Biochemist: The target is a CesT family type III secretion system chaperone from Hahella: MHTYNQFESLLFRFCQRHQIAMIRPDANLHYVVYIDNLAVRCFSQSGSIYLQIDLEELPGAGPEHTQTGKHLMQQSLLDSLQTSSVVALDQQNRVILFQTLPLDDCQLHDLETAMETLANQAEAYGGILGS

The starting minibinder is: MNFLMLQKFYKNSVNFLVIIDGYEIMLYIYDKEKNKIYLYPKIKGKEKLSKESKEFLDKLIEGAKEAAEEIKKKYGIPVEEKILDKIIKIN

Here is the predicted structure of the unmutated complex.
Amino acid sequence: MHTYNQFESLLFRFCQRHQIAMIRPDANLHYVVYIDNLAVRCFSQSGSIYLQIDLEELPGAGPEHTQTGKHLMQQSLLDSLQTSSVVALDQQNRVILFQTLPLDDCQLHDLETAMETLANQAEAYGGILGS
Amino acid sequence: MNFLMLQKFYKNSVNFLVIIDGYEIMLYIYDKEKNKIYLYPKIKGKEKLSKESKEFLDKLIEGAKEAAEEIKKKYGIPVEEKILDKIIKIN
Repeated sequence: MHTYNQFESLLFRFCQRHQIAMIRPDANLHYVVYIDNLAVRCFSQSGSIYLQIDLEELPGAGPEHTQTGKHLMQQSLLDSLQTSSVVALDQQNRVILFQTLPLDDCQLHDLETAMETLANQAEAYGGILGS
Repeated sequence: MNFLMLQKFYKNSVNFLVIIDGYEIMLYIYDKEKNKIYLYPKIKGKEKLSKESKEFLDKLIEGAKEAAEEIKKKYGIPVEEKILDKIIKIN
């Protein structure tokens, strides 16, 4: 019988409850969980759980790029009121969305709420990116 | 790639930064303890940026003001505008 650490046990229980197939981690110990065809990268680091979705690149150049960046920043401020989800733009001009949870006190319902919130935010940001 | 966007989470605040032309620039702080939004619409050192970068930054500032005003109207969260005293070169 394989013994899961605290993070793995929590993620396994989430997957069981929601009838998601068992995940194998990659070489960096990142797990991928699919929520309505969204690939959520899940990992633990430094006492925190990270849930990350990689979205699309910012579109175009010039005015379209600028306007999309403005809308992303506006959405990030609105979201900061009710969630600790983070929007960032990586060095490949790709929009990434992630949320952190403290591992020590995280219950299954906290993970479920975070996954739902992240999925809803991914839909909103996807709309801004025009996909 | 001309810029990065980064929210940073602290115990009692969420800070939103952008890196443009190698400079780190604060756009907003949401202070969770005081339930208050700080904006930085006036930026000392902005002339160090290219024309294109300044135009982009101005649009981000405009967006932050619009979003903060909507939040103030809907939720009653106060908004305070501050001056960013300098921009910080990354290195």

Structural biologist: Every structure and change in binding discussed here is computed by a predictive model, not measured.

Biochemist: What comes of swapping binder Gln7 to Tyr and Glu62 to Lys?

Structural biologist: Predicted affinity falls sharply. Gln7, on the first strand, hydrogen-bonds to the backbone of target Ser76 and Val87, while Glu62, on the helix, forms a salt bridge with target Lys70. The variant has no reliable placement. Tyrosine may fit poorly and lysine may repel Lys70, but their effects can't be separated.

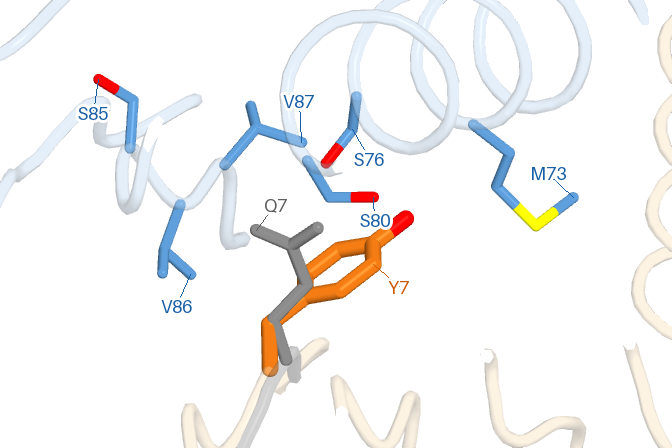
Gln7 to Tyr, with the old side chain gray, the new one orange, and target Met73, Ser76, Ser80, Val86 and Val87 among the blue residues. These views use one predicted model apiece and draw its polar contacts as dashes; a bond that most other predictions lack is treated as absent in the text.

Biochemist: And binder Leu4 to Met with Glu66 to Tyr?

Structural biologist: Modelled affinity drops a long way. Leu4 rests against target Asp90 and Gln91, and Glu66 pairs with target Lys70 and hydrogen-bonds to Gln74. The new contacts are uncertain, though tyrosine lacks the charge for that salt bridge.

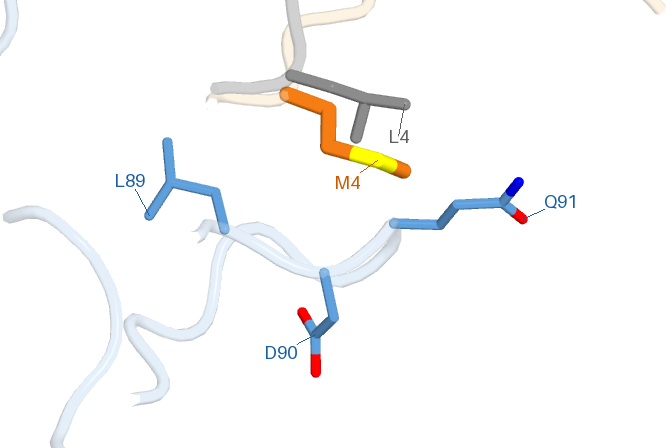
Leu4 to Met beside target Leu89, Asp90 and Gln91.

Biochemist: How does binder Phe56 to Leu fare?

Structural biologist: Predicted affinity falls. This helix phenylalanine lies against target Thr66. The smaller leucine might cover that spot less well, but the modelled complex is too uncertain to show a cause.

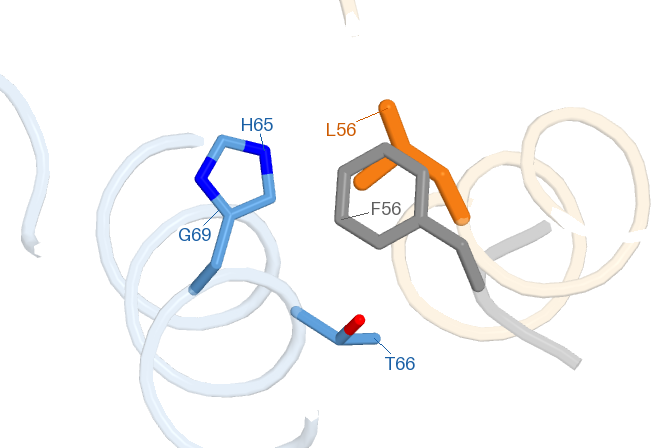
Phe56 to Leu near target His65, Thr66 and Gly69.

Biochemist: What about Gly63 to Gln, further along the binder's helix?

Structural biologist: There is a large fall in computed affinity. The glycine's backbone hydrogen-bonds to target Gln74, and with glutamine no dependable arrangement emerges. I infer that the helices approach too closely here for a long side chain.

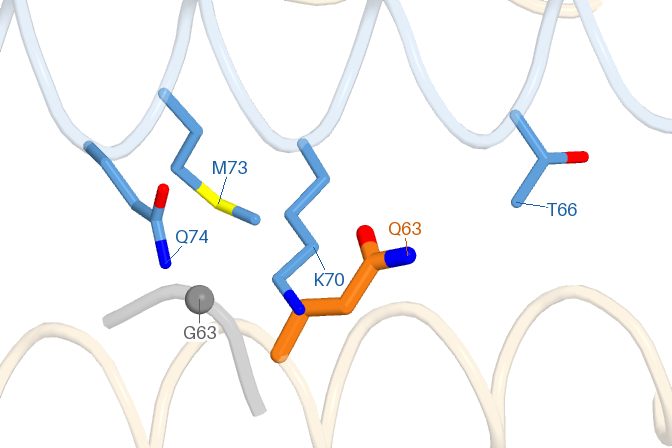
Gly63 to Gln with target Thr66, Lys70, Met73 and Gln74.

Biochemist: Suppose the binder takes Val14 to Gln and Ala67 to His?

Structural biologist: Expected affinity falls steeply. Val14, on the second strand, touches target Ser80, and the helix's Ala67 nestles against target Gln74 and Leu77. The model can't place this variant with confidence. Histidine may be too bulky, though either swap could be responsible.

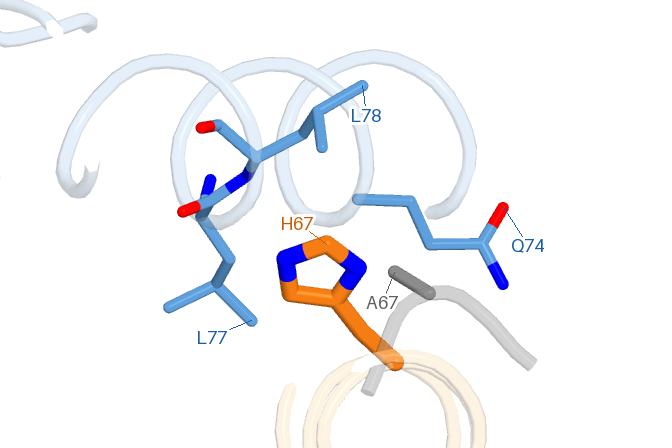
Ala67 to His facing target Gln74, Leu77 and Leu78.

Biochemist: What happens with binder Met1 to Tyr and Phe56 to Asn?

Structural biologist: Predicted affinity holds about level, so the starting design remains the current lead. Met1 has no stable contact, whereas Tyr1 grazes target Gln45. Asn56 gives up the packing against target Thr66.

The binder also shifts. Its Phe3 trades target His65 for Ala88 and Phe98, and its Phe16 reaches target Leu72, while its Leu4 leaves target Gln91 and its Met5 loses a backbone hydrogen bond to target Leu89. Gains may offset losses, and in this setting the ring at position 56 is dispensable.

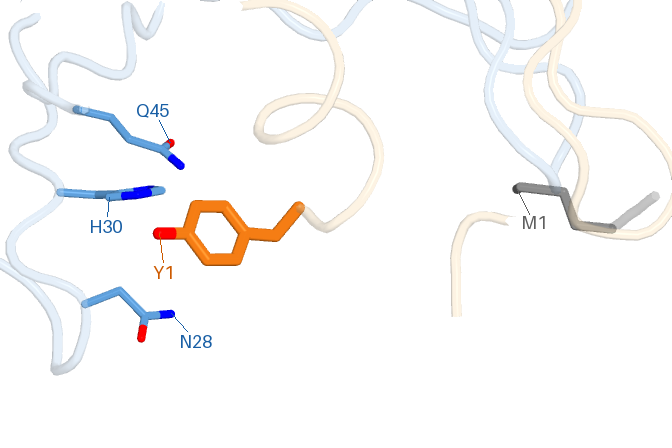
Met1 to Tyr near target Asn28, His30 and Gln45, with the old binder laid onto the new pose.

Biochemist: And Ala64 to Met with Ala67 to Tyr on the binder's helix?

Structural biologist: Computed affinity falls heavily. Ala64 sits against target Met73, and Ala67 against target Gln74 and Leu77. Alanines let helices pack closely, so crowding is plausible, but there is no trustworthy structure to confirm it.

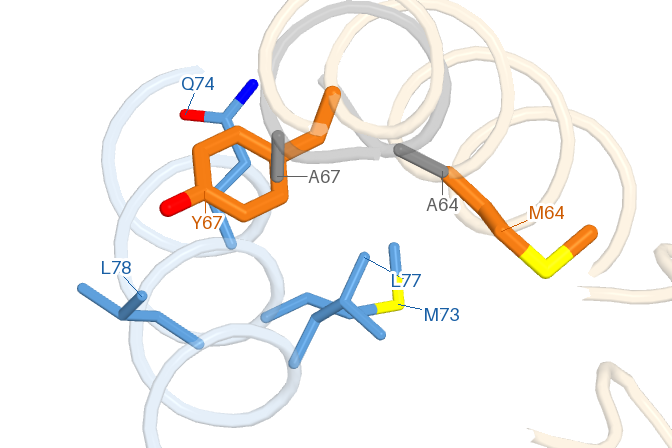
Ala64 to Met and Ala67 to Tyr opposite target Met73, Gln74, Leu77 and Leu78.

Biochemist: What does binder Glu62 to Leu do by itself?

Structural biologist: It sends predicted affinity far down. Leucine can't form the glutamate's salt bridge with target Lys70, and the binder's position becomes unclear. As a lone swap, it suggests that the negative charge matters, consistent with the earlier round that put lysine here.

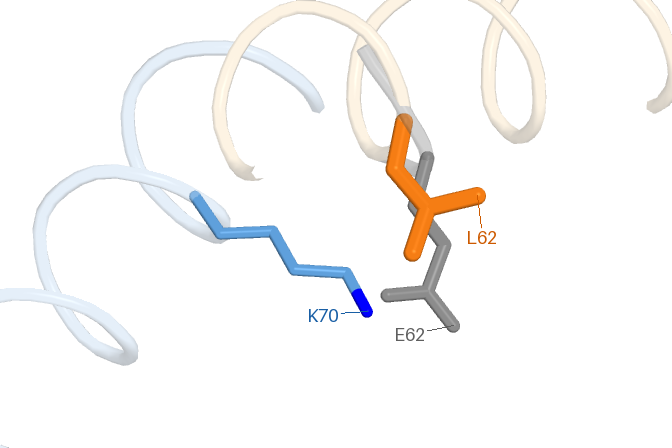
Glu62 to Leu beside target Lys70.

Biochemist: How about binder Gln7 to Val and Ala68 to Val?

Structural biologist: The pair lowers modelled affinity greatly. Valine's side chain can't replace Gln7's hydrogen bonds to the target backbone, while Ala68 only brushes target Leu77. That makes position 7 my suspect, but it isn't changed alone and the new contacts are unresolved.

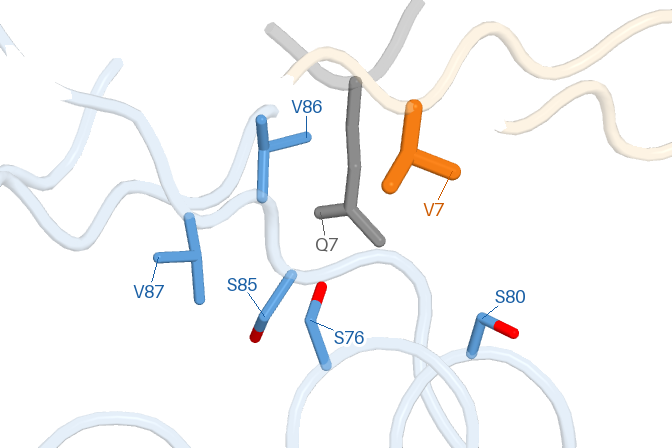
Gln7 to Val among target Ser76, Ser80, Ser85, Val86 and Val87.

Biochemist: What follows from binder Phe3 to Tyr with Gly63 to Lys?

Structural biologist: A steep fall in predicted affinity, with no convincing complex. Phe3 leans on target His65 and Leu89, and Gly63 lies by target Gln74. Lysine could crowd the helix as glutamine seems to, although tyrosine's added hydroxyl may contribute.

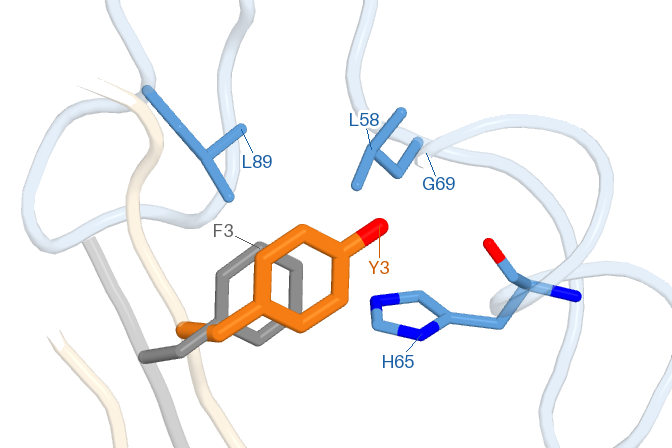
Phe3 to Tyr near target Leu58, His65, Gly69 and Leu89, with the variant laid onto the earlier pose.

Biochemist: And binder Phe56 to Trp plus Ile71 to Lys?

Structural biologist: Expected affinity ends up far lower. Phe56 meets target Thr66, and Ile71 covers a hydrophobic patch of target Leu77, Leu78 and Leu81. Neither replacement can be located reliably. Burying a charge among leucines is probably costly, and the larger ring may also interfere.

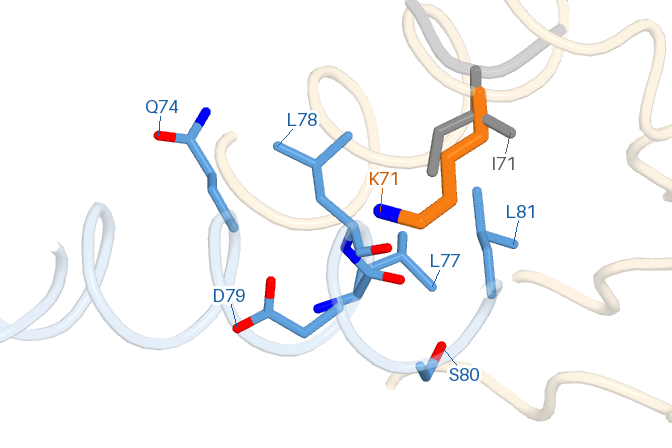
Ile71 to Lys by target Leu77, Leu78 and Leu81, with the variant laid onto the earlier pose.

Biochemist: What about binder Met5 to Leu and Ala67 to Leu?

Structural biologist: Predicted affinity plunges. Met5 touches target Gly69 and Leu89 and shares a backbone hydrogen bond with the latter. The variant's placement is doubtful, but Ala67 again grows larger beside target Gln74 and Leu77. That hints at limited room, though each such round includes another swap.

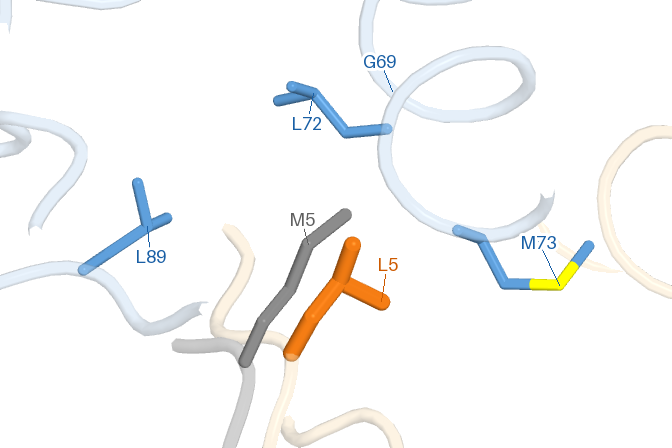
Met5 to Leu with target Gly69, Leu72, Met73 and Leu89.

Biochemist: How does binder Ile71 to Thr do alone?

Structural biologist: Computed affinity falls sharply, and no clear binding mode remains. Threonine branches like isoleucine but is smaller and polar. Target Leu77, Leu78 and Leu81 therefore seem to need a substantial hydrophobic partner, which also fits the lysine round.

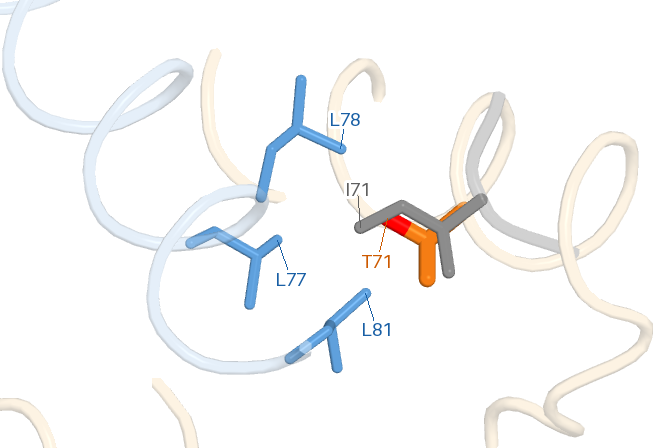
Ile71 to Thr facing target Leu77, Leu78 and Leu81.

Biochemist: And Leu27 to Val on the binder's third strand?

Structural biologist: Predicted affinity rises, and this becomes the current lead. Leu27 only skims target Met73, whereas Val27 packs against it. Binder Leu60 also settles onto Met73 and binder Glu62 onto target Lys70, although binder Gly63 loses its hydrogen bond to target Gln74. Valine suits strands, and its smaller size may let the surrounding side chains close around the methionine.

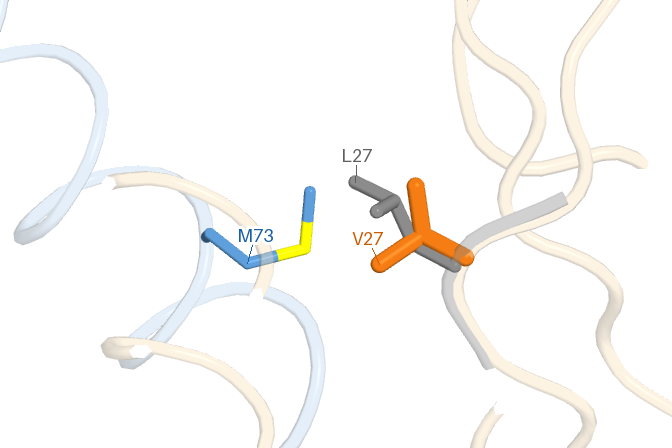
Leu27 to Val beside target Met73.

Biochemist: With Val27 kept, what do binder Phe9 to Leu and Tyr28 to Thr do?

Structural biologist: Modelled affinity falls. Phe9 spans target Thr83 through Val86, while leucine keeps only Ser84. Tyr28 lies against target Met73 and Leu77 and hydrogen-bonds to Ser76 and the nearby backbone, while threonine scarcely reaches Leu77.

Binder Met5 and Glu70 gain some packing, but binder Tyr30 leaves target Ser80 and binder Ile37 leaves target Leu77. Losing the tyrosine's ring and hydroxyl is a plausible cause, though this round doesn't isolate it.

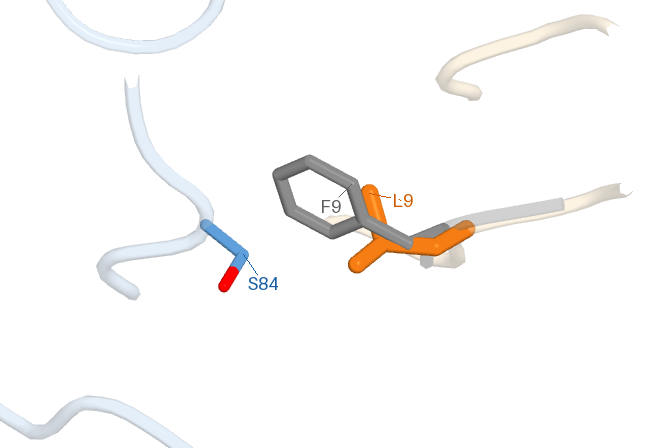
Phe9 to Leu near target Ser84, with the old binder laid onto the new pose.

Biochemist: What comes of binder Phe3 to Leu and Ile77 to Asp?

Structural biologist: A rise in predicted affinity, so both join the current lead. Leu3 keeps the contact with target Leu89, while Asp77, in a loop, largely gives up isoleucine's packing against target Leu81.

Elsewhere, binder Gln7 gains a backbone-to-backbone hydrogen bond with target Val87, and binder Ala67 and Glu70 meet target Leu78. These gains may outweigh binder Tyr30 and Ile37 losing target Ser80 and Leu77, respectively. Neither swap can take the credit alone.

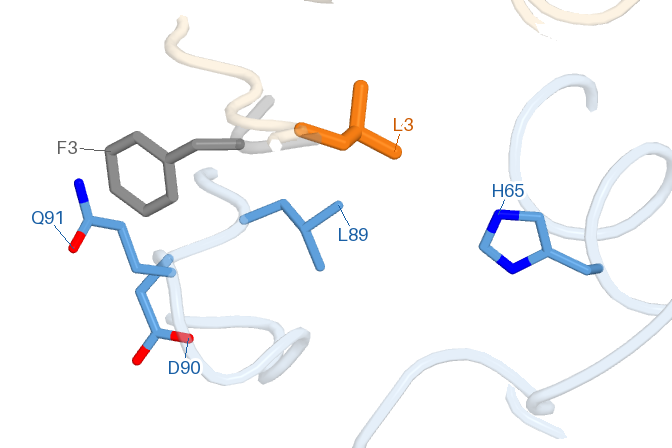
Phe3 to Leu with target His65, Leu89, Asp90 and Gln91.

Biochemist: How does that binder respond to Glu66 to Lys?

Structural biologist: Its computed affinity falls a long way. Glu66 forms a salt bridge with target Lys70 and a hydrogen bond with Gln74. The variant has no credible placement, but reversing the charge probably turns attraction into repulsion.

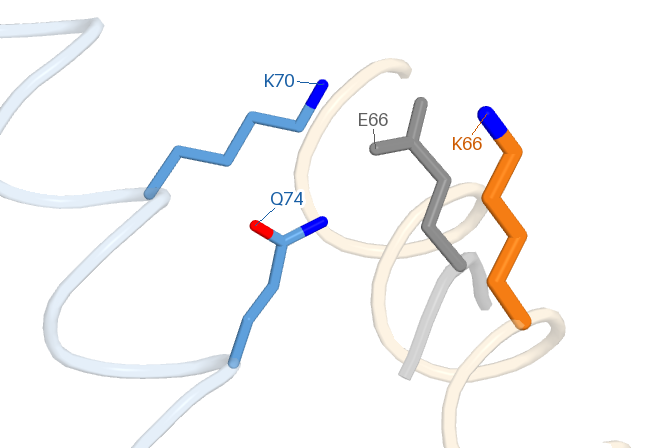
Glu66 to Lys opposite target Lys70 and Gln74.

Biochemist: And binder Lys8 to Tyr together with Glu66 to Lys?

Structural biologist: Predicted affinity again drops steeply. Lys8 has no lasting target contact, and the new contacts can't be read. The charge reversal near target Lys70 does comparable damage alone, and the tyrosine doesn't rescue it.

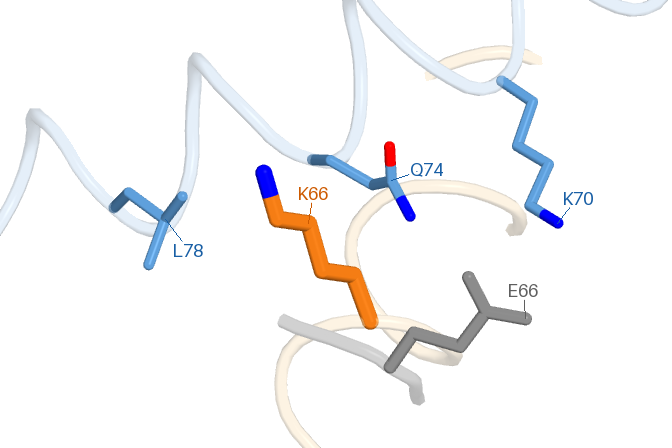
Glu66 to Lys near target Lys70, Gln74 and Leu78, with the variant laid onto the earlier pose.

Biochemist: What about binder Lys8 to Tyr with Phe9 to Lys?

Structural biologist: Expected affinity rises, and both swaps are kept. Tyr8 lightly touches target Val86, where Lys8 makes no steady contact. Lys9 only grazes target Ser84 and Val86, giving up phenylalanine's broad packing. Meanwhile, binder Gln7 gains packing against target Val86, and binder Phe16 against target Leu72. The sheet may sit better, but contacts at the swapped positions don't explain the gain or show which swap supplies it.

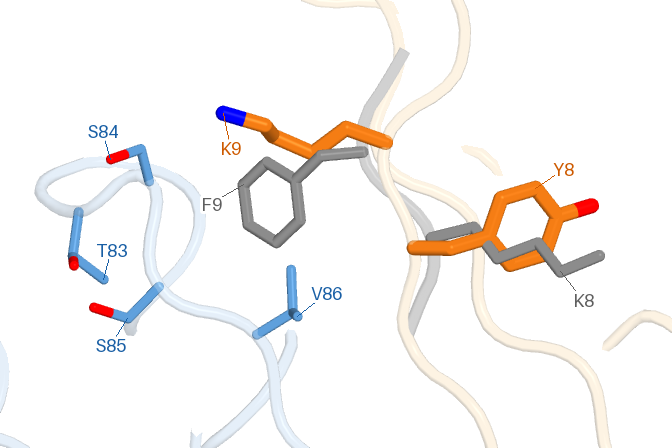
Lys8 to Tyr and Phe9 to Lys alongside target Thr83, Ser84, Ser85 and Val86.

Biochemist: Which design is best overall?

Structural biologist: That one, carrying Phe3 to Leu, Lys8 to Tyr, Phe9 to Lys, Leu27 to Val and Ile77 to Asp. Its predicted affinity is far above the starting design's, and its interface is modelled with confidence. Its sequence is: MNLLMLQYKYKNSVNFLVIIDGYEIMVYIYDKEKNKIYLYPKIKGKEKLSKESKEFLDKLIEGAKEAAEEIKKKYGDPVEEKILDKIIKIN

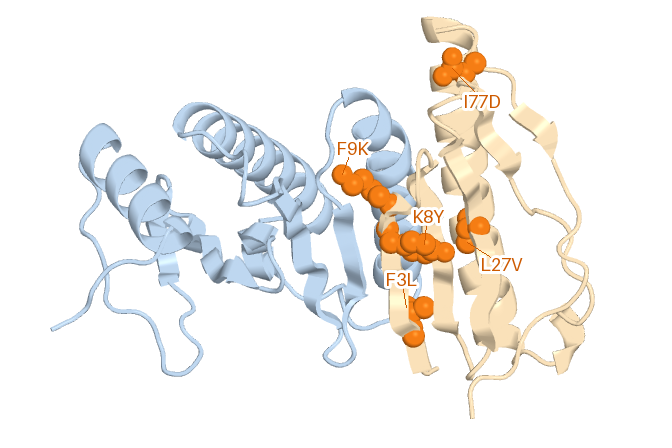
The final complex, with the target pale blue, the binder pale orange and side chains that differ from the start as orange spheres.

Biochemist: So what does this target want from a binder?

Structural biologist: The predictions favor close hydrophobic packing along the target helix. Target Met73 is met by binder Phe16, Val27, Tyr28, Leu60 and Ala64, with valine preferred over leucine at 27 and Tyr28 adding hydrogen bonds. The target's Leu77, Leu78 and Leu81 patch favors a nonpolar residue such as binder Ile71, supported by Tyr30 and Tyr75. Target Lys70 favors acidic partners at binder positions 62 and 66.

The best model also pairs the backbones of binder Met5 and Gln7 with target Leu89 and Val87, and keeps the glutamine's polar side chain. Large hydrophobic residues at binder positions 9 and 77 appear optional.

On the binder, the predictions argue against replacing Glu62 or Glu66 with nonacidic residues, making position 71 polar, or putting a long side chain at 63. Less certainly, since the evidence comes from paired swaps, they favor keeping Gln7 and Tyr28 and leaving positions 64 and 67 small.